Substitutions in an antibody Fv against a DUF4019 protein

The target was a DUF4019 domain-containing protein from Rhodobacterales, possibly one domain of a longer chain. Its site combined a helical face, bearing both polar and hydrophobic side chains, with neighbouring strands and loops.

Target sequence: MRATLYSIVLFTLAALPLRAQETDSVFPGYAAYAHFVDQHISTRDFTEVILRLGGRDEYTKEEIASLQRQFDGIWSVNFQNGTVFNRQDLGGGVSQEARMYWTGKSYCYFYALLHQRENDLVVINFALNSNSTPIMDRF

Starting Fv: VH: QVQLVQSGAEVKKPGASVKVSCKAFGYTWDFPLMHWVRQAPGQGLEWVGWINLHSGNTNYAQKFQGRVTMTRDTSISTAYMELSRLRSDDTAVYYCARLSLPDTGYTIWGQGTMVTVSS VL: DIQMTQSPSSVSASVGDRVTIACRASESVYNQLNWYQQRPGKAPQLLIYAASKLQSGVPSRFSGSGSGTDFTLTINSLQPEDFATYYCQQGFDLPLTFGGGTKLEIK

Structure prediction before any mutation:
């Protein structure tokens, strides 16, 4: 069983008024975001991808552990290769991109919806899948 | 687009083994896991396990651990499930299935293989 | 292992009726719950995934709801082709487990 992750950037649920500024989903720029995604997907550290890209408040530890186990079953070795294979500028500083990572016949597809702001980059939404169809359908 | 075609029905005696094949037609790189699910006559569905067609890694339900072996031959796009030390309660239809991730809604099932274990 | 309990085990209904089938997990499976339809002599076919999302090509009279441990499949305005057996299945943890099935029979 594989999971396609949906990510909702809704971090307004904290009842504690002293929460610091959330840095999840926010990067200094595209290069930092791209390096993070390349590094953690290539090593199959999907727990860090989910947590860093806004899943910390959307998923329990049990859910993330379940997803990591499912992904480990699907992808049994680290990925030696990776590329951005689709990118679209949607205007207003918003873009979307698809990435793939692979070793041999083992393929992982990644989607991100990005918002370049004045001083940072926000990952609005992302998805991971071994099946290319739900990734390509976002374009 | 993708089809799964299974080997024909088998009749076996208790204590024997059976090996069911499942040949995939179409491109299968998007679906690395092949699941096996069985259904005894008049009964529900029971998951047997999966094999990763790319790596050969397997995961078996505890009930079948030690009696089931799943293999694949990538040169002919075929997965196999072998069940040993057969008992009469192993009589069932055995399905291979390619299950997508939950958020994709995409499944493909073989037609099923009847395995009858009779004394 | 996560046990899936389905009720009722069978139901008799007429064309045009609304039918509701329940599925309960022994522990939370969040939204990782699928519904399958199986006609006699055929392999199961996916109806609903992620608890509430319709598989492509499935008529809108089918709907799924619930999360966590309690889930419902609803068929509005039953049609002759809907008489089949229905199974829920959790995808949250291995081993994958199915409900015992609900046989829907024509009254």
């Amino acid at each position: 069983m594989r999971a396609t992750l949906y990510s909702i950037v809704l971090f307004t649920l904290a009842a504690l008024p002293l929460r610091a500024q959330e840095t999840d989903s926010v990067f200094p720029g595209y290069a930092a975001y791209a390096h993070f995604v390349d590094q953690h997907i290539s090593t199959r550290d999907f727990t860090e991808v989910i947590l860093r890209l806004g899943g910390r408040d959307e998923y329990t530890k049990e859910e993330i552990a379940s997803l990591q186990r499912q992904f480990d079953g699907i992808w049994s070795v680290n990925f030696q290769n990776g590329t951005v294979f689709n990118r679209q500028d949607l205007g207003g500083g918003v873009s979307q991109e698809a990435r793939m990572y692979w070793t041999g016949k083992s393929y992982c597809y990644f989607y991100a919806l990005l918002h370049q702001r004045e001083n940072d980059l926000v990952v609005i939404n992302f998805a991971l899948n071994s099946n290319s169809t739900p990734i390509m359908d976002r374009f | 687009q993708v089809q799964l075609v299974q080997s024909g029905a088998e009749v076996k005696k208790p204590g024997a083994s059976v090996k069911v094949s499942c040949k995939a037609f179409g491109y299968t790189w998007d679906f690395p896991l092949m699941h096996w699910v069985r259904q005894a006559p008049g009964q529900g569905l029971e998951w047997v396990g999966w094999i990763n067609l790319h790596s050969g890694n397997t995961n078996y339900a505890q009930k079948f651990q030690g009696r089931v072996t799943m293999t694949r031959d990538t040169s002919i796009s075929t997965a196999y499930m072998e069940l040993s030390r057969l008992r009469s309660d192993d009589t069932a239809v055995y399905y291979c299935a390619r299950l997508s991730l939950p958020d994709t809604g995409y499944t493909i099932w073989g037609q099923g293989t009847m395995v009858t274990v009779s004394s | 292992d996560i046990q899936m309990t389905q009720s009722p085990s069978s139901v008799s209904a007429s064309v045009g009726d609304r039918v509701t089938i329940a599925c309960r997990a022994s522990e939370s499976v969040y939204n990782q719950l699928n519904w399958y339809q199986q006609r006699p002599g055929k392999a199961p076919q996916l109806l609903i995934y992620a608890a509430s999302k319709l598989q492509s090509g499935v008529p809108s009279r089918f709907s799924g709801s619930g999360s966590g441990t309690d889930f419902t499949l609803t068929i509005n305005s039953l049609q002759p082709e809907d008489f089949a057996t229905y199974y829920c299945q959790q995808g949250f943890d291995l081993p994958l487990t199915f409900g015992g099935g609900t046989k829907l029979e024509i009254k």

All structures and binding outcomes here were predicted by computer, and none was measured. Numbering runs sequentially along each chain and follows no antibody scheme. Binder residues are marked heavy or light, and all others belong to the target. Each mutant was compared with its parent sequence, the best design up to that point.

The first mutant combined heavy D103L in CDR-H3 with light Q32F in CDR-L1. Heavy Asp103 had rested against Thr4, and light Gln32 had hydrogen-bonded to Gln70. When introduced into this binder, the pair greatly improved predicted binding, and the mutant became the parent sequence. In a shifted pose, light Phe32 lay against Glu63 and Leu67, heavy Leu103 grazed Tyr59 and Leu67, and heavy Pro102 reached Leu67. The backbone of light Phe92 gained a hydrogen bond to Gln70, while bonds to Ser76 and Thr60 were lost. Surrounding Leu67 with nonpolar groups probably helped, though neither substitution could be credited alone.

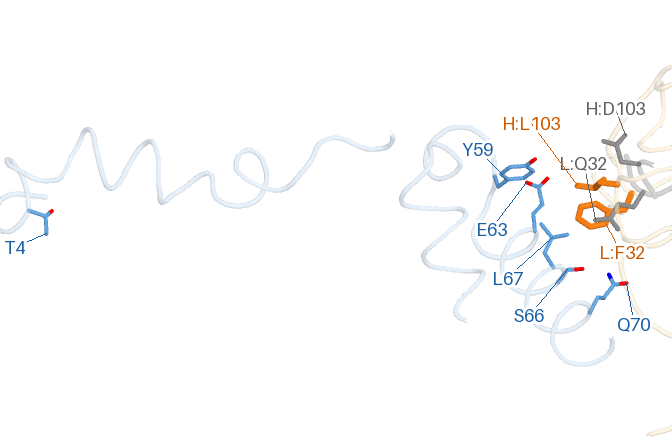
Light Q32F and heavy D103L near Thr4, Glu63, Leu67 and Gln70, with old side chains gray, new ones orange and target residues blue. Here and below, any dashes link polar atoms that lie close in one sampled model; the text counts only contacts that most of the models share.

Heavy P102M replaced the CDR-H3 proline that now touched Leu67 and Gln70. Predicted engagement of the target waned sharply, and the parent sequence was kept. No reliable pose emerged. Proline restricts the backbone, so a flexible methionine may have loosened a loop shape suited to the helix.

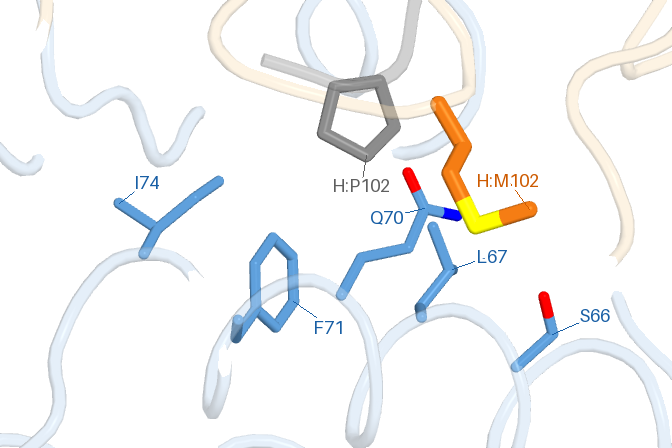
Heavy P102M with Leu67, Gln70, Phe71 and Ile74.

Heavy L33Y and light F32W enlarged a CDR-H1 leucine touching Ile74 and the phenylalanine lying against Glu63 and Leu67. With both made, recognition was predicted to deteriorate greatly. Heavy Tyr33 still met Ile74, and light Trp32 hydrogen-bonded to Glu63 while contacting Ser66 and Leu67, but heavy Asp30 lost its backbone bond to Ser130. The added bulk may have disturbed the fit elsewhere.

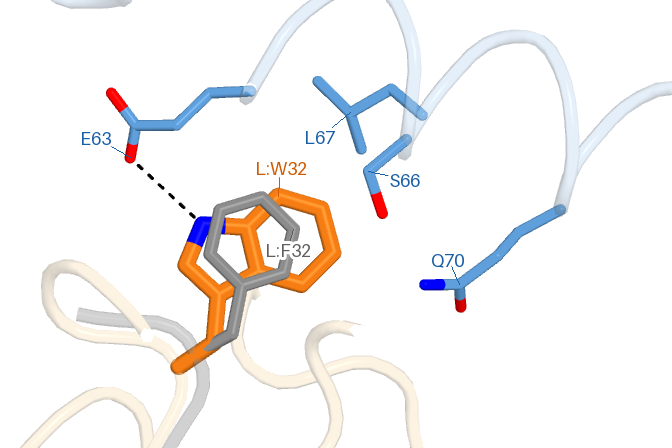
Light F32W with Glu63, Ser66 and Leu67.

Heavy W29F in CDR-H1 was paired with heavy H54D in CDR-H2. The tryptophan had leaned on Lys105 and Tyr107, and the histidine had touched Lys105 and, in the starting pose, bonded to its backbone. This mutant was expected to fall far short of the parent sequence. Both new residues kept those neighbours, and heavy Tyr106 gained contacts with Pro134 and Asp137, so the contacts did not readily explain the loss.

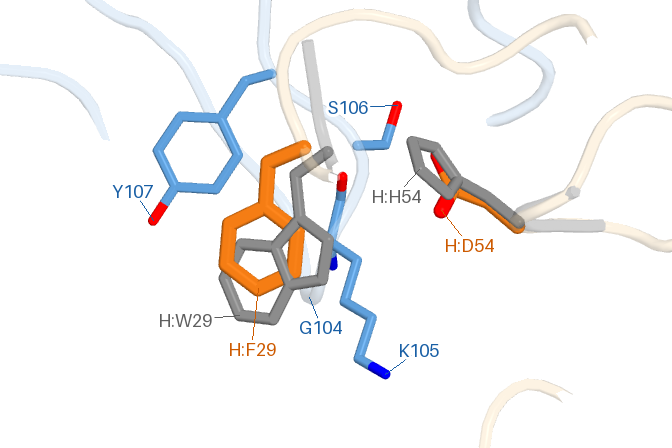
Heavy W29F and H54D with Lys105 and Tyr107.

Heavy W29F, beside Lys105 and Tyr107, was next combined with light F92Y in CDR-L3. Light Phe92 had covered Glu62 and Ser66 while its backbone bonded to Ser66 and Gln70. With these applied, modelled binding was much reduced. The backbone bonds survived, but heavy Phe29 lost Tyr107 and light Tyr92 lost Glu62, suggesting poorer aromatic packing in both regions.

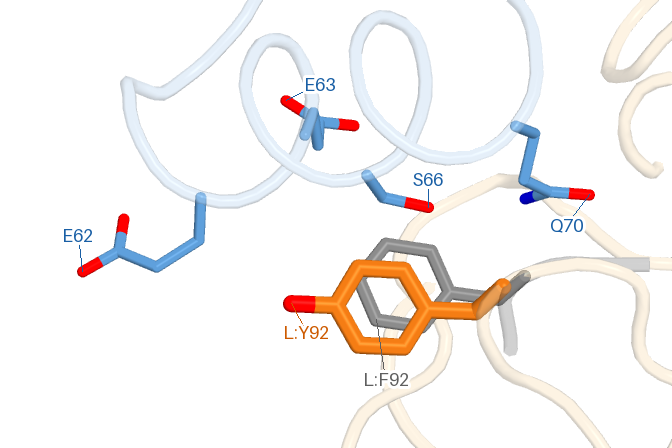
Light F92Y with Glu62, Ser66 and Gln70.

Light Y30I exchanged the CDR-L1 tyrosine spread across Thr60, Glu62 and Glu63 for a branched aliphatic residue. Computed binding was far down against the parent sequence. The complex could not be placed with confidence, but isoleucine plausibly lacked the reach and flat surface to cover this end of the helix.

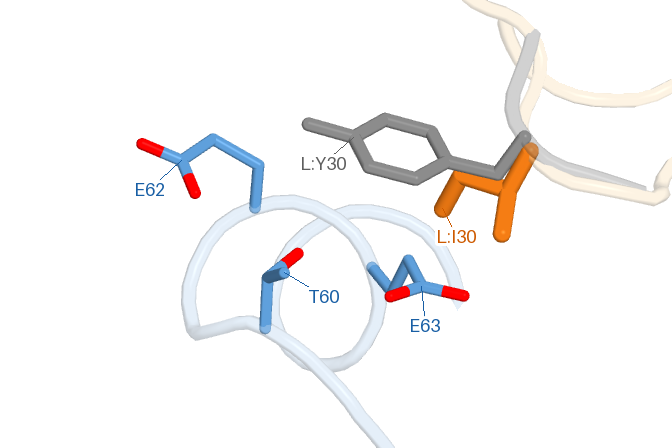
Light Y30I, laid onto the parent pose, with Thr60, Glu62 and Glu63.

Heavy N52L and L103F altered two loops. The CDR-H2 asparagine had hydrogen-bonded to the backbone of Gly73 and Ile74, while the leucine had only brushed Tyr59 and Leu67. Introduced together, they severely impaired predicted binding and left the pose uncertain. A leucine side chain cannot make the asparagine's bonds, although crowding by the new phenylalanine could also have contributed.

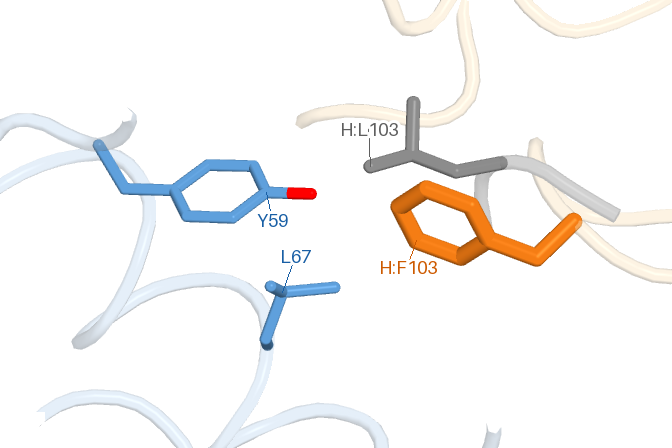
Heavy L103F, laid onto the parent pose, with Tyr59 and Leu67.

Light F92Q put a polar amide in place of the ring against Glu62 and Ser66. Modelled engagement weakened greatly, and no dependable pose was found. Glutamine could in principle make the same backbone bonds, so the ring itself probably mattered.

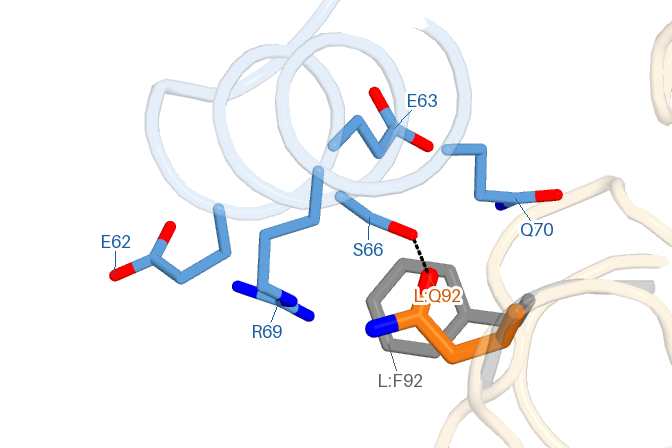
Light F92Q with Glu62, Ser66, Arg69 and Gln70.

Heavy H54D and P102F changed the histidine beside Lys105 and the proline against Leu67 and Gln70. Recognition was predicted to deteriorate markedly, with no trustworthy pose to inspect. Losing the proline may again have altered the loop, but its share could not be separated from the histidine's.

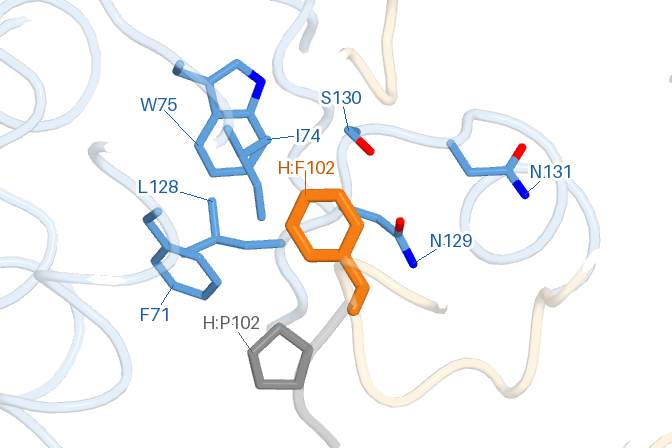
Heavy P102F, laid onto the parent pose, with Phe71, Ile74, Trp75 and Asn129.

Heavy D30T accompanied light F92Y. The CDR-H1 aspartate had used its backbone and side chain to hydrogen-bond along Ser130, Asn131 and Ser132, and the phenylalanine had touched Glu62 and Ser66. Given both substitutions, the mutant was expected to trail the parent sequence badly. Its pose was unresolved, perhaps because a polar anchor and an aromatic contact were disturbed at once.

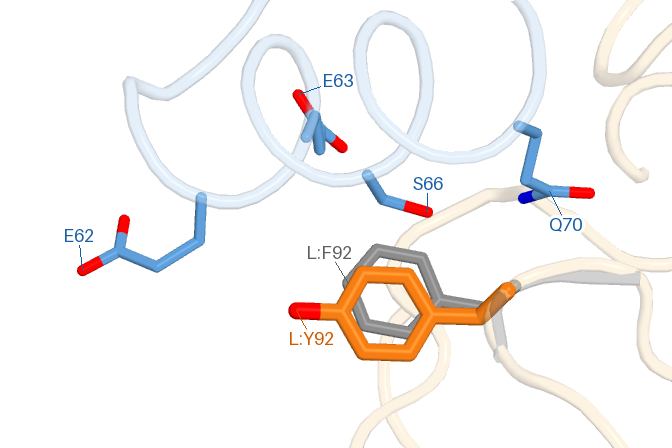
Light F92Y with Glu62, Glu63, Ser66 and Gln70.

Light F32H placed a smaller, polar ring where phenylalanine had met Glu63 and Leu67. With it applied, predicted binding was reduced. The histidine kept Leu67 and hydrogen-bonded to Glu63, but the pose moved: light Tyr30 gained a bond to Thr60 and lost Glu62, while heavy Pro32 left Ile74. The new hydrogen bonds apparently did not make up for poorer packing.

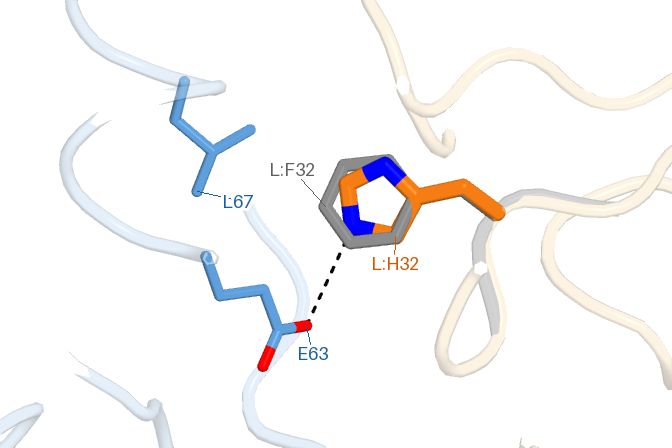
Light F32H with Glu63 and Leu67, the parent laid onto the new pose.

Heavy P102L and light F92Y changed the proline on Leu67 and Gln70 and the ring on Glu62 and Ser66. Computed binding dropped far below that of the parent sequence, and no convincing pose formed. This fitted the idea that hydrophobicity alone could not replace the proline, though the tyrosine confounded the comparison.

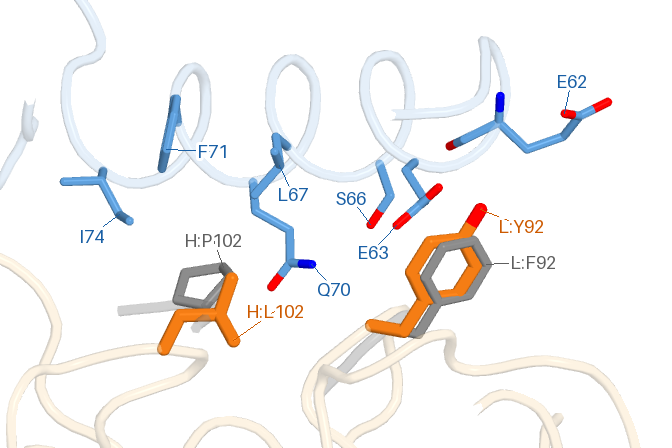
Light F92Y and heavy P102L, laid onto the parent pose, with Glu62, Ser66, Leu67 and Gln70.

Light F92Y alone added just a hydroxyl to the ring against Glu62 and Ser66. It impaired predicted binding. Tyrosine kept the Ser66 contact and the backbone bonds but lost Glu62, even as heavy Leu103 settled closer to Tyr59 and Leu67. The hydroxyl may have been awkward to accommodate near Glu62. The double mutants containing it had fared worse, suggesting that heavy W29F, D30T and P102L each added a cost.

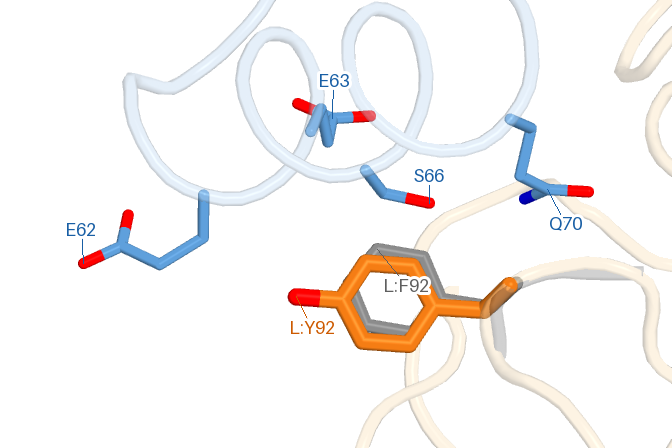
Light F92Y with Glu62, Glu63, Ser66 and Gln70.

Heavy D30T alone replaced the aspartate bonded along Ser130, Asn131 and Ser132. Predicted engagement waned. Threonine held no lasting contact with the target, so its branched, neutral side chain seemed unable to sustain the network around the carboxylate.

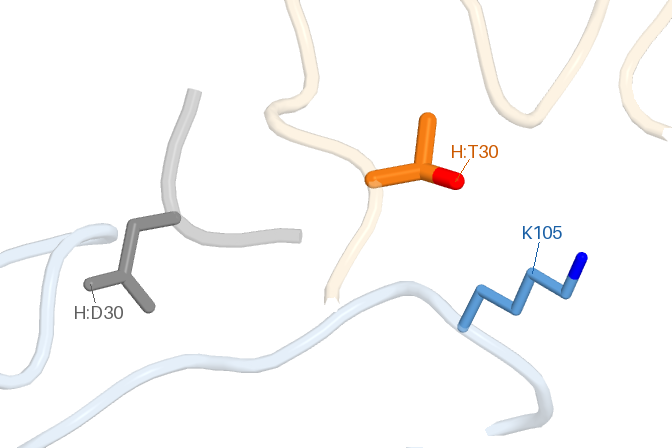
Heavy D30T with Lys105, the parent laid onto the new pose.

Light F92I kept a hydrophobic residue beside Glu62 and Ser66 but removed the ring. Recognition was predicted to deteriorate steeply, and the pose was unreliable. Taken with glutamine and tyrosine, this suggested a preference for a flat ring without a polar tip.

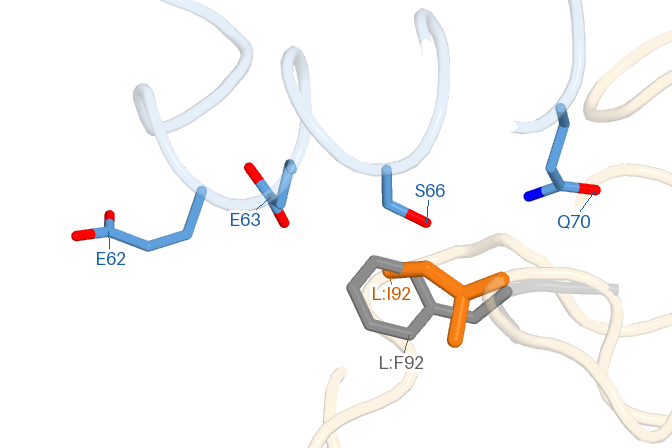
Light F92I with Glu62, Ser66 and Gln70.

Heavy L101F enlarged the CDR-H3 leucine touching Phe71, Ile74 and Asn129, while light Y30S shortened the tyrosine over Thr60, Glu62 and Glu63. The mutant was expected to fall short of the parent sequence. Heavy Phe101 kept the leucine's partners and added Ile8, Trp75, Leu128 and Ser130, whereas light Ser30 retained only Glu63, now with a hydrogen bond. Either the lost tyrosine surface or the added bulk could have been responsible.

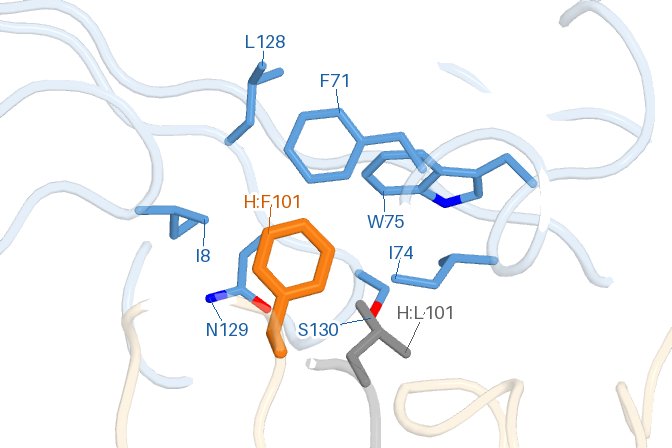
Heavy L101F with Phe71, Ile74, Trp75, Leu128 and Asn129.

Heavy L101V shortened that same leucine beside Phe71, Ile74 and Asn129. With it applied, predicted binding was enhanced, and the substitution was carried forward. Valine retained Phe71 and Ile74 and touched Ser130 in place of Asn129. Its compact, beta-branched shape may have fitted this patch better or steadied the loop.

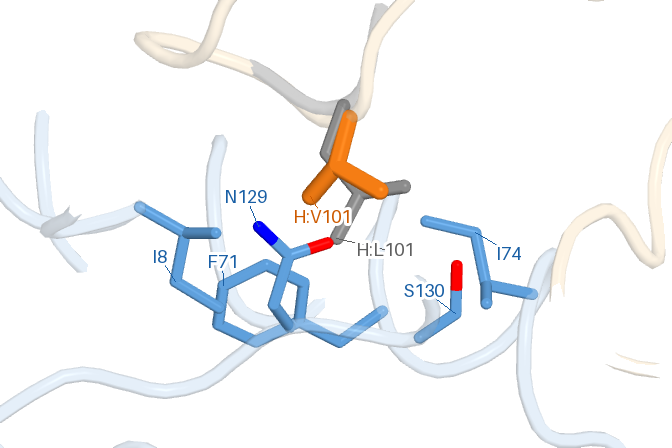
Heavy L101V with Phe71, Ile74, Asn129 and Ser130, the parent laid onto the new pose.

The best design overall carried heavy L101V, heavy D103L and light Q32F. It had a confidently modelled interface and was predicted to bind far better than the starting Fv.

Final Fv: VH: QVQLVQSGAEVKKPGASVKVSCKAFGYTWDFPLMHWVRQAPGQGLEWVGWINLHSGNTNYAQKFQGRVTMTRDTSISTAYMELSRLRSDDTAVYYCARLSVPLTGYTIWGQGTMVTVSS VL: DIQMTQSPSSVSASVGDRVTIACRASESVYNFLNWYQQRPGKAPQLLIYAASKLQSGVPSRFSGSGSGTDFTLTINSLQPEDFATYYCQQGFDLPLTFGGGTKLEIK

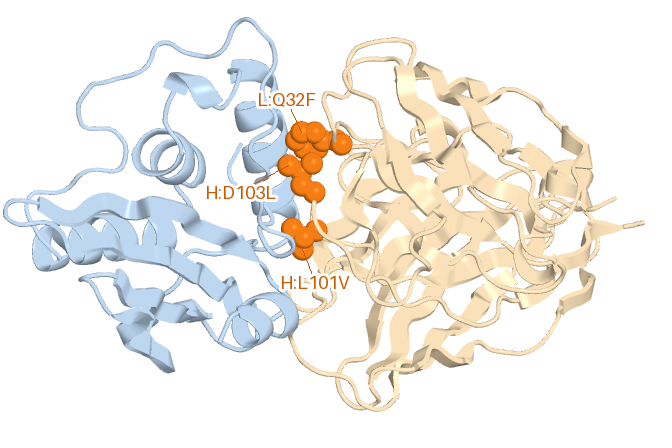
The final complex, with the target pale blue, the binder pale orange and side chains that differ from the start as orange spheres.

The predictions favored nonpolar cover for Leu67, Phe71 and Ile74, supplied by compact heavy Val101, rigid heavy Pro102, heavy Leu103 and light Phe32. Around Glu62, Glu63 and Ser66 they favored the rings of light Tyr30 and light Phe92, and at Lys105 and Tyr107 the broad ring of heavy Trp29. Polar anchors completed the modelled interface: heavy Asp30 on the Ser130 to Ser132 loop, heavy Asn52 on the backbone of Gly73 and Ile74, and light Asp93, never varied, in a salt bridge with Arg69. The predictions argued against replacing heavy Pro102 or heavy Asp30, removing the light-chain rings, or making light Phe32 or light Phe92 more polar, even where that brought a new hydrogen bond.